User: My target is a bacterial mRNA interferase, an enzyme that cleaves messenger RNA, and my binder is a nanobody.

Target: MKEDWIYKRGDLYYANLNPYFGSEQGGTRPVLVLQNNVGNFFCPTLIVAPLTSKWIKKKEQPTHYALESVPELGLKSVVLLEQIKTIDKRRVLSYIGRVSREEMRAIDDALQVSLDIHIPEEMEAP

Starting nanobody: EVQLVESGGGVVQPGGSLRLSCVASRIIVSENYMAWYRQTPGNQRDWLATINNDGILSYADSVKGRFTVSRDNAKNTVYLQMNSLRPEDTALYYCRDQTYNYWGQGTLVTVSS

Structure prediction before any mutation:
């Protein structure tokens, strides 16, 4: 990426996730940026979830989300919210696109399930 | 430093076939998302096909069933087999490494009678 590139929550990038162990989603693959935009601006790292195109129809897991809003991705891909990780920005290879606001809300629900986080309903209202 | 060199373009009659090659240097095609695009004058580059590092293939609807992407890892080469060619397929064809966002210079395909 360019040195002055600005990372945003909801961005998709190709990233190098090697090395990895066991059931970790490693290798070169798309990742979704989940970090808040203050962190995205100032930190040398990003908090991301990996995507996989080797998806199997066990998609009733509440921590998986099948993306539909980013045609530049080209391949049907599932976000794995149970496999969030911190990566150095130097692992980022290229920009793919940005997930829609509507899909990010659904992804946020999957993320809350993954982390056992509860947000009061009155704080969720616009 | 990274180079993608397309070849195999030329003039062919409607209904004919061509095989395009993309030889890569300084990257390993089997580790990356490799793609083919085409461009007609005055238009944006159109995505045609992708082969990812796991060998999963995806095609644009306009070429599905007629075009096939493949690779030869020993030669570090990506191919586009184009069958049942139509005049509408006349374009400049580009190889792209989607992972690192590198482009080749393109190879011209002309389909005319």
């Amino acid at each position: 990426m360019k040195e002055d590139w600005i990372y945003k929550r909801g961005d998709l990038y190709y990233a190098n996730l090697n090395p990895y162990f066991g059931s970790e989603q490693g290798g070169t693959r798309p990742v979704l940026v989940l970090q808040n935009n203050v962190g995205n601006f100032f930190c040398p790292t990003l908090i991301v979830a990996p995507l996989t195109s080797k998806w199997i129809k066990k998609k009733e897991q509440p921590t998986h989300y099948a993306l539909e809003s980013v045609p530049e991705l080209g391949l049907k891909s599932v976000v794995l919210l149970e496999q969030i990780k911190t990566i150095d920005k130097r692992r980022v290879l290229s920009y793919i696109g940005r997930v829609s606001r509507e899909e990010m809300r659904a992804i946020d629900d999957a993320l809350q399930v993954s982390l056992d986080i509860h947000i009061p309903e009155e704080m969720e209202a616009p | 430093e990274v180079q993608l060199v397309e070849s195999g373009g030329g003039v062919v009659q409607p209904g004919g076939s061509l095989r395009l090659s993309c030889v890569a240097s300084r990257i390993i095609v089997s580790e990356n998302y490799m793609a083919w695009y085409r461009q007609t004058p005055g238009n944006q580059r159109d995505w045609l096909a992708t082969i990812n590092n796991d060998g999963i293939l995806s095609y644009a609807d306009s070429v599905k069933g007629r075009f096939t992407v493949s690779r030869d890892n020993a030669k570090n080469t990506v191919y586009l087999q184009m069958n049942s060619l139509r005049p509408e397929d006349t374009a400049l064809y580009y190889c792209r490494d989607q992972t690192y966002n590198y482009w080749g210079q393109g190879t011209l395909v002309t389909v005319s009678s």

Where is the site?

Expert: It spans the target's strand residues Tyr14, Thr28 to Pro30, Leu93 and Ser94, loop residues Ser53, Lys54, Gly74 and Leu75, and helical residues Glu72 and Leu73. Numbering runs sequentially along each chain, with no antibody scheme. All structures and binding effects here are computed rather than measured.

User: The first step is L57M+Y100G. Leu57 in CDR2 grazes target Leu75, and Tyr100 in CDR3 rests against target Leu93. What is the expected outcome?

Expert: Probably diminished binding, so the start remains the running best. The variant has no reliable placement on the target. Glycine removes the ring and loosens the backbone, which may be the cost, but either replacement could be responsible.

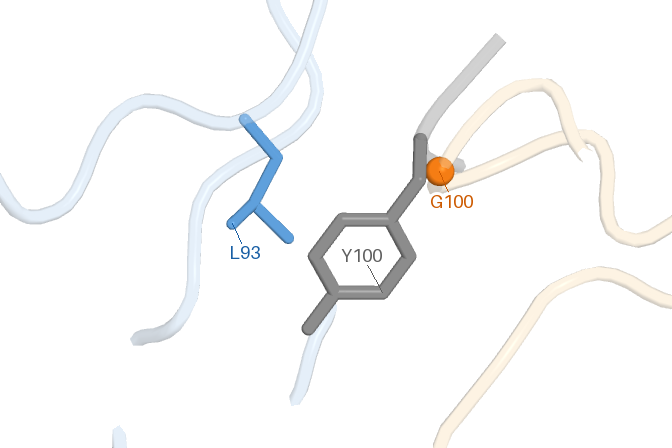
Y100G beside target Leu93, with the old side chain in gray, the new residue in orange and the target's residues in blue. Dashes in these pictures mark polar contacts in a single prediction; the description keeps to bonds found in a majority of the models.

User: In CDR2, Asn53 hydrogen-bonds to the backbone of target Thr28, while Asp54 lies against target Lys54 and forms a salt bridge with it. Does N53L+D54M outperform the running best?

Expert: No, it is predicted to underperform, and its contacts are uncertain. Nonpolar side chains can supply neither the hydrogen bond nor the charge pairing, a plausible reason for the loss.

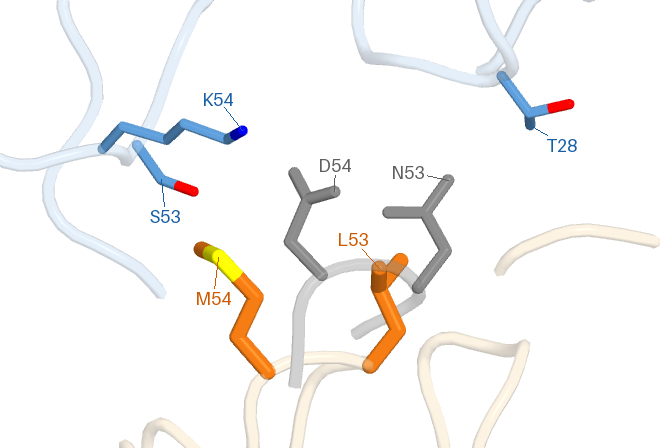
N53L+D54M with target Thr28, Ser53 and Lys54.

User: Tyr33 in CDR1 nestles against target Tyr14, Pro30 and Leu75. What is the impact of Y33F?

Expert: Predicted binding strength decreases, and no dependable pose emerges. Phenylalanine keeps the ring and lacks only the hydroxyl, so that group seems to matter, although the modelled contacts do not show why.

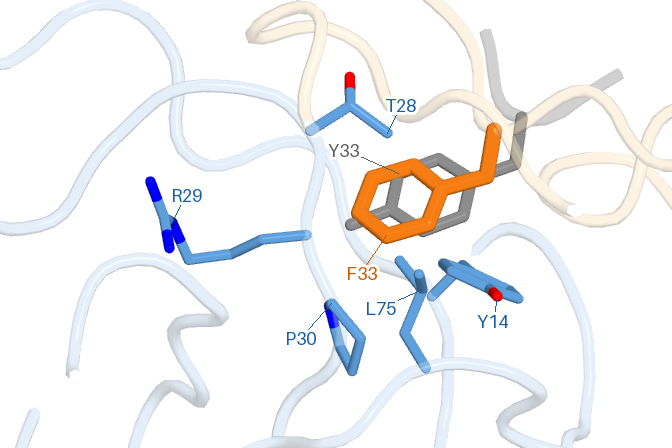
Y33F among target Tyr14, Thr28, Arg29, Pro30 and Leu75.

User: Ser58 in CDR2 touches target Leu75. Does S58E favour binding or disfavour it?

Expert: It favours binding in the predictions and becomes the running best. Glu58 still touches target Leu75. Its greater length or negative charge may suit the surroundings, but no new contact explains the gain.

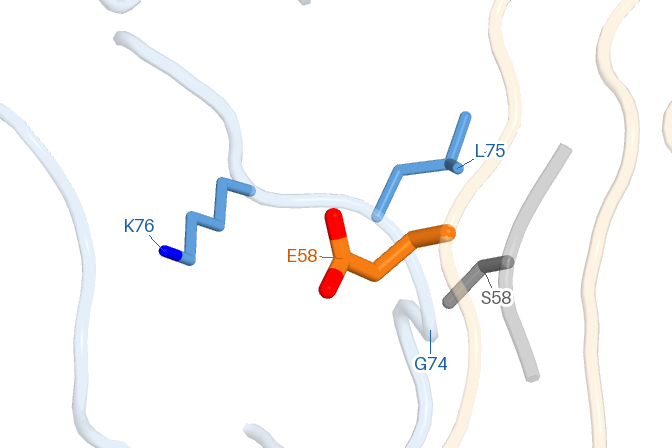
S58E with target Gly74, Leu75 and Lys76.

User: Binder Leu57 skims target Leu75, and binder Tyr100 leans on target Leu93. Would you expect L57F+Y100H to destabilise the complex?

Expert: No, the complex is likely stabilised, and both replacements join Glu58 in the running best. Phe57 still only skims target Leu75, His100 keeps the contact with target Leu93, and binder Thr99 picks up packing against target Tyr14, as it has in the starting design. A smaller ring apparently suffices at position 100, though neither replacement can take the credit alone.

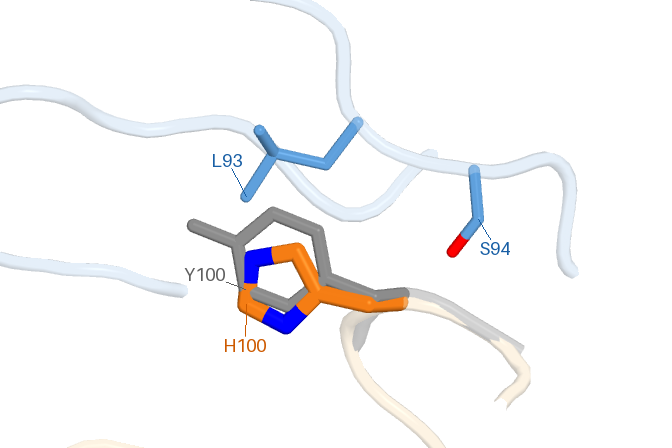
Y100H beside target Leu93 and Ser94.

User: Thr50 in CDR2 contacts target Leu75. Thr99 in CDR3 sits against target Tyr14 and Thr28, and its backbone hydrogen-bonds to target Ser94. With T50S+T99D, would this be a poorer binder?

Expert: Yes, a far poorer one is predicted, with no trustworthy pose. Both positions lose a methyl group, and aspartate brings a charge next to an aromatic surface. Either change could spoil the packing.

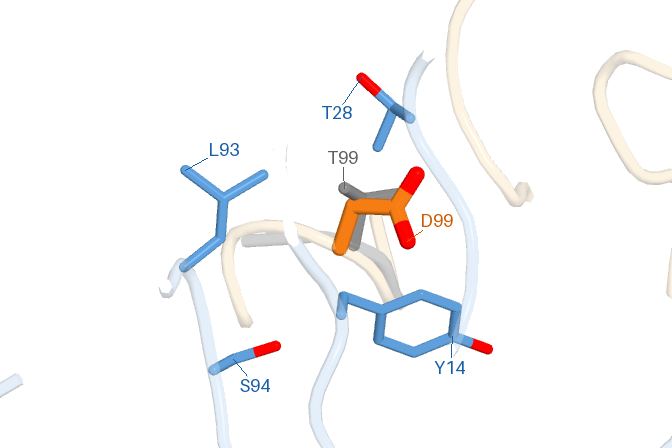
T99D, laid onto the earlier design's pose, with target Tyr14, Thr28, Leu93 and Ser94.

User: Binder Asp54 pairs its charge with target Lys54. What outcome is expected from D54E?

Expert: Probably weaker binding. Glu54 still touches target Lys54, but its salt bridge moves to target Arg29, and it hydrogen-bonds to target Thr52 and the backbone of target Ser53. The longer side chain seems to carry the charge away from a better partner, and new bonds need not make up for that.

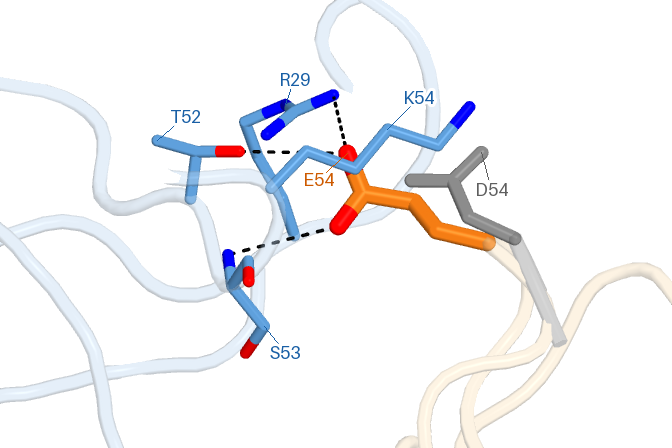
D54E with target Arg29, Thr52, Ser53 and Lys54.

User: In CDR2, Asn52 meets target Leu75, and Ile56 lies along target Ser53 and Lys54. Is it correct that N52F+I56L outperforms the running best?

Expert: No, it is predicted to fall far short and cannot be placed with confidence. Phenylalanine may be too bulky here, or leucine's different branching may fit the target loop poorly.

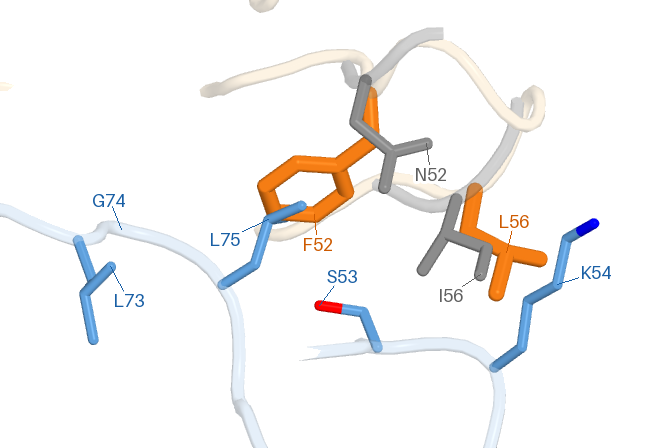
N52F+I56L, laid onto the earlier design's pose, with target Ser53, Lys54, Leu73, Gly74 and Leu75.

User: How does Y33P affect binding, given that binder Tyr33 contacts target Tyr14, Pro30 and Leu75?

Expert: Computed binding strength drops sharply, and the new contacts are unresolved. Proline cannot cover the surface that the aromatic ring does, and it may also distort CDR1.

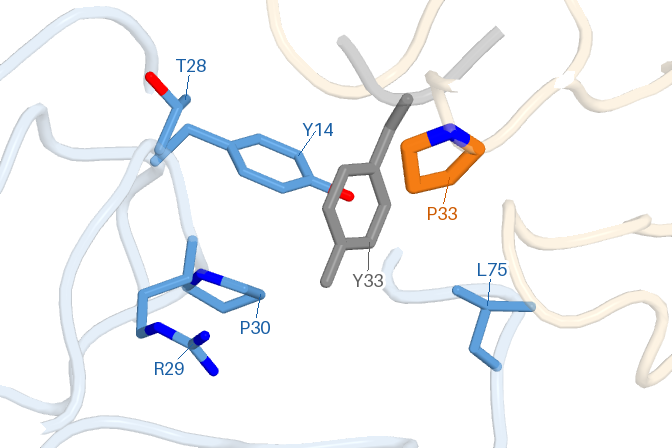
Y33P with target Tyr14, Thr28, Arg29, Pro30 and Leu75.

User: Glu31 in CDR1 just brushes target Thr28, and binder Asp54 has its salt bridge to target Lys54. Does E31Y+D54P favour binding or disfavour it?

Expert: It is predicted to disfavour binding strongly, leaving no convincing pose. Proline removes the charge and constrains the CDR2 backbone, a likely cost, but the new tyrosine could contribute too.

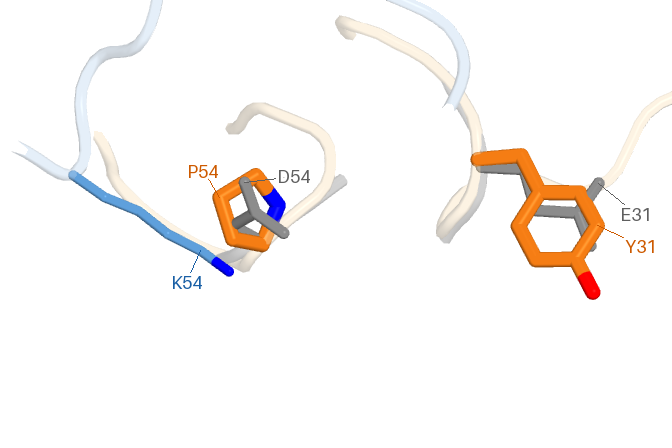
E31Y+D54P, laid onto the earlier design's pose, with target Lys54.

User: D54L+T99L changes both the partner of target Lys54 and the threonine against target Tyr14 and Thr28. Would you expect it to destabilise the complex?

Expert: Yes, likely by a large margin, and the binder's position is uncertain. Leucine cannot form the salt bridge at position 54 and may fit badly at 99. This step does not separate those effects.

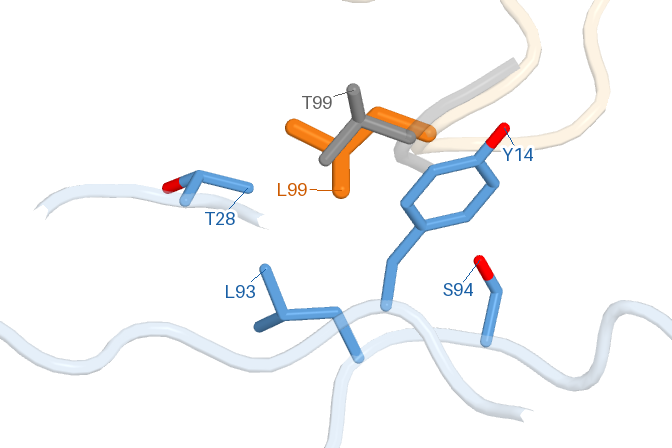
T99L with target Tyr14, Thr28, Leu93 and Ser94.

User: Gln98 in CDR3 packs against target Tyr14 and hydrogen-bonds to it, while its backbone bonds to target Ser94. Suppose Q98M is present. Is the binder poorer?

Expert: No, it is predicted to be better, and this becomes the running best. Met98 gives up the hydrogen bond to target Tyr14 but keeps the packing and the backbone bond, and binder Thr50 gains contact with target Gly74. Flexible, nonpolar methionine plausibly suits the aromatic ring better than an amide, which is costly to strip of water.

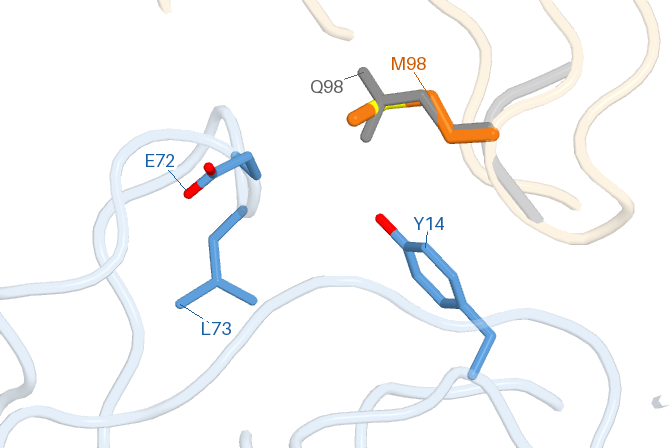
Q98M with target Tyr14, Glu72 and Leu73.

User: What is the impact of Y33M, which replaces the binder's ring against target Tyr14, Pro30 and Leu75?

Expert: Predicted binding strength decreases greatly, with no reliable structure for the complex. Hydrophobic character alone seems insufficient here, and the flat shape of tyrosine probably matters.

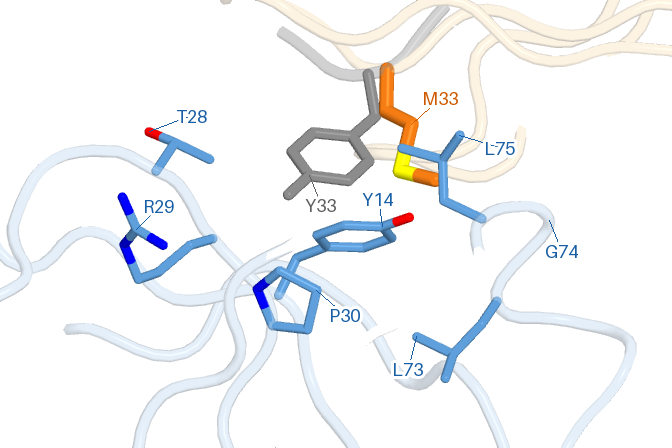
Y33M among target residues including Tyr14, Pro30 and Leu75.

User: Binder Glu58 rests on target Leu75. Does E58I help binding or hinder it?

Expert: It hinders predicted binding severely, and the contacts cannot be assigned. A neighbouring leucine evidently does not guarantee that a hydrophobic replacement fits. Isoleucine's branch near the backbone may crowd the site, or the lost charge may matter.

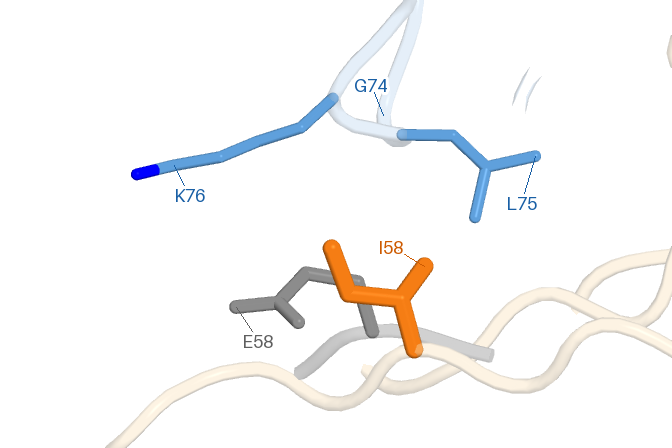
E58I with target Gly74, Leu75 and Lys76.

User: Binder Asn52 touches target Leu75, and binder Thr99 contacts target Tyr14, Thr28 and Ser94. Would you expect N52I+T99S to destabilise the complex?

Expert: Yes, it is likely much less stable, and no clear pose results. Isoleucine replaces a polar amide with a branched hydrocarbon, while serine drops a methyl group that may aid packing. Either could be at fault.

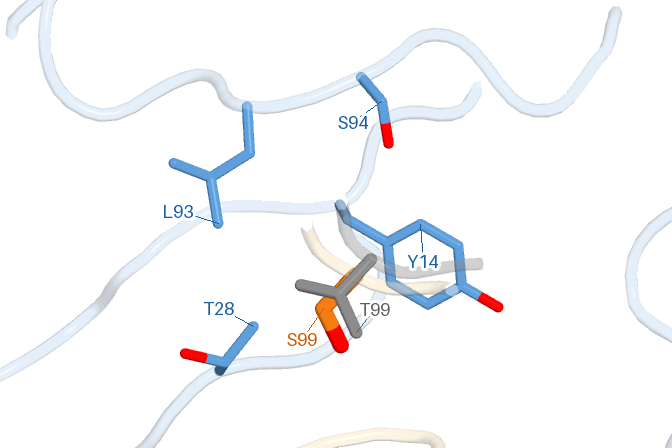
T99S with target Tyr14, Thr28, Leu93 and Ser94.

User: Suppose T99L alone replaces that threonine against target Tyr14 and Thr28. Would the binder be poorer?

Expert: Yes, much poorer by prediction. Leu99 keeps both contacts and the backbone bond to target Ser94, but binder Thr50 loses touch with target Gly74. The larger side chain may shift how the whole nanobody sits.

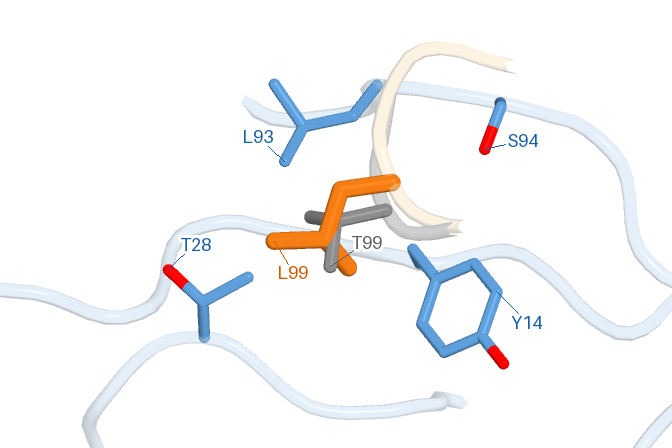
T99L beside target Tyr14, Thr28, Leu93 and Ser94.

User: Binder Asn53 hydrogen-bonds to the backbone of target Thr28. What is the expected outcome of N53D?

Expert: Probably greatly diminished binding. Asp53 loses the bond and hardly reaches target Thr28, and binder Thr50 parts from target Gly74. Asparagine can donate a hydrogen bond whereas charged aspartate cannot, which suggests that this stretch of backbone needs a donor.

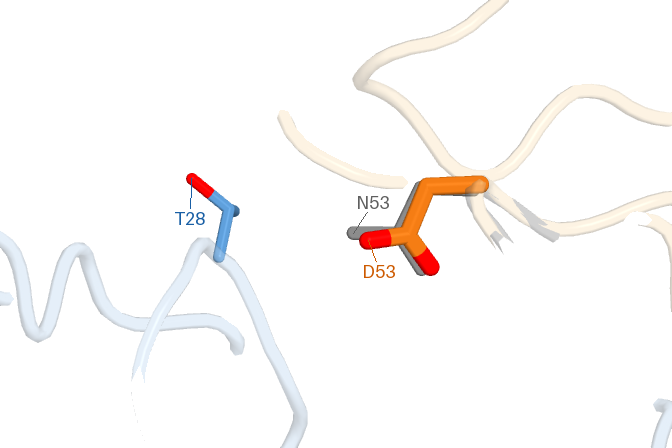
N53D beside target Thr28.

User: Y33L puts leucine where binder Tyr33 meets target Tyr14, Pro30 and Leu75. Does it outperform the running best?

Expert: No, its predicted binding is far worse, and its placement is doubtful. Shorter, branched leucine probably cannot span that patch, and like the other replacements here it lacks the hydroxyl.

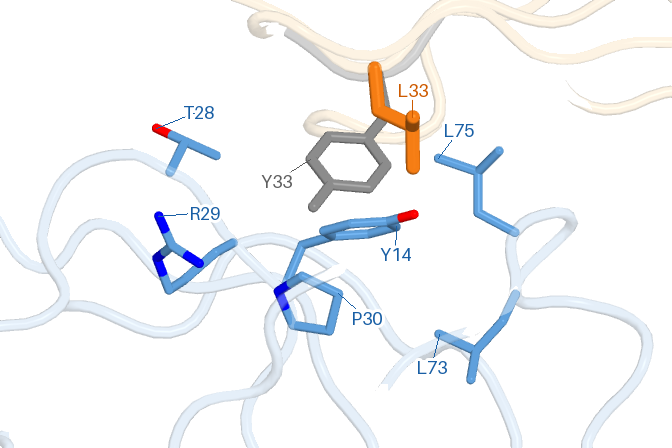
Y33L among target residues including Tyr14, Pro30 and Leu75.

User: Binder Ile56 contacts target Ser53 and Lys54, and binder His100 contacts target Leu93. What does I56V+H100Y do to binding strength?

Expert: It is predicted to decrease. Val56 keeps target Ser53 but no longer reaches target Lys54, while Tyr100 still rests on target Leu93. Valine's shorter reach could explain the loss, though the return to tyrosine may also count.

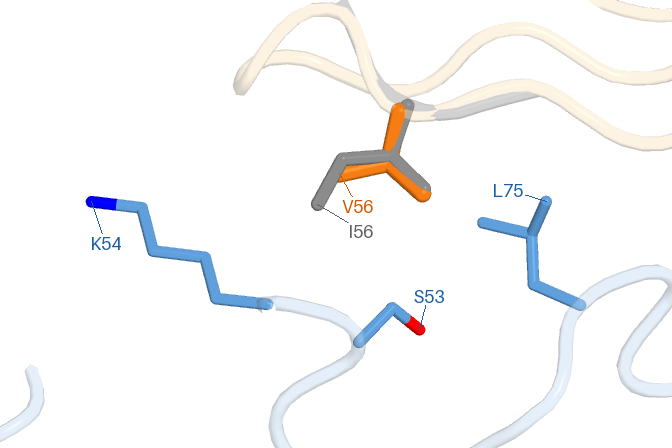
I56V with target Ser53, Lys54 and Leu75.

User: Which design is best overall?

Expert: The one carrying L57F+S58E+Q98M+Y100H. It is predicted to bind far better than the start, through a confidently modelled interface.

Final nanobody: EVQLVESGGGVVQPGGSLRLSCVASRIIVSENYMAWYRQTPGNQRDWLATINNDGIFEYADSVKGRFTVSRDNAKNTVYLQMNSLRPEDTALYYCRDMTHNYWGQGTLVTVSS

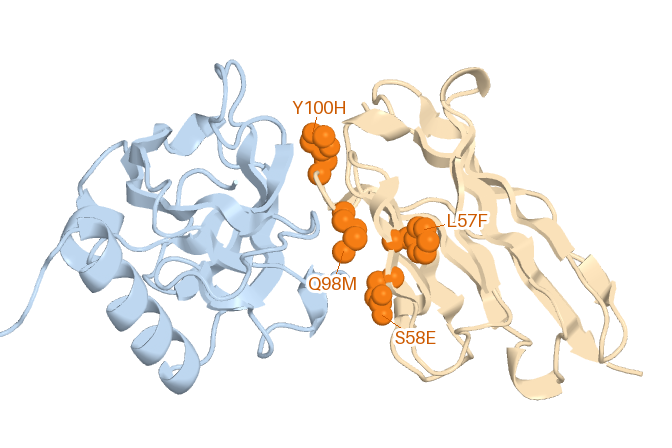
The whole final complex, with the target in pale blue, the binder in pale orange and side chains that differ from the start as orange spheres.

User: What does this target want from a binder?

Expert: The predictions favour tyrosine at binder position 33, covering target Tyr14, Pro30 and Leu75. Phenylalanine does worse there, and methionine, leucine and proline do far worse.

In CDR2, they favour a hydrogen-bond donor, Asn53, for the backbone of target Thr28, and a short acid, Asp54, for target Lys54. Beside target Leu75, glutamate at position 58 beats serine and isoleucine. Binder Thr50, Asn52 and Ile56 add packing and seem worth keeping, though their replacements come only in pairs. Framework Trp47 also contacts target Gly74.

In CDR3, they favour flexible, nonpolar Met98 and compact Thr99 against target Tyr14, with both backbones bonded to target Ser94. His100 against target Leu93 is favoured together with binder Phe57, their separate contributions unknown.

The predictions argue against removing the ring at binder position 33, putting leucine at 99 or isoleucine at 58, and assuming that close relatives are interchangeable: even N53D and D54E weaken computed binding.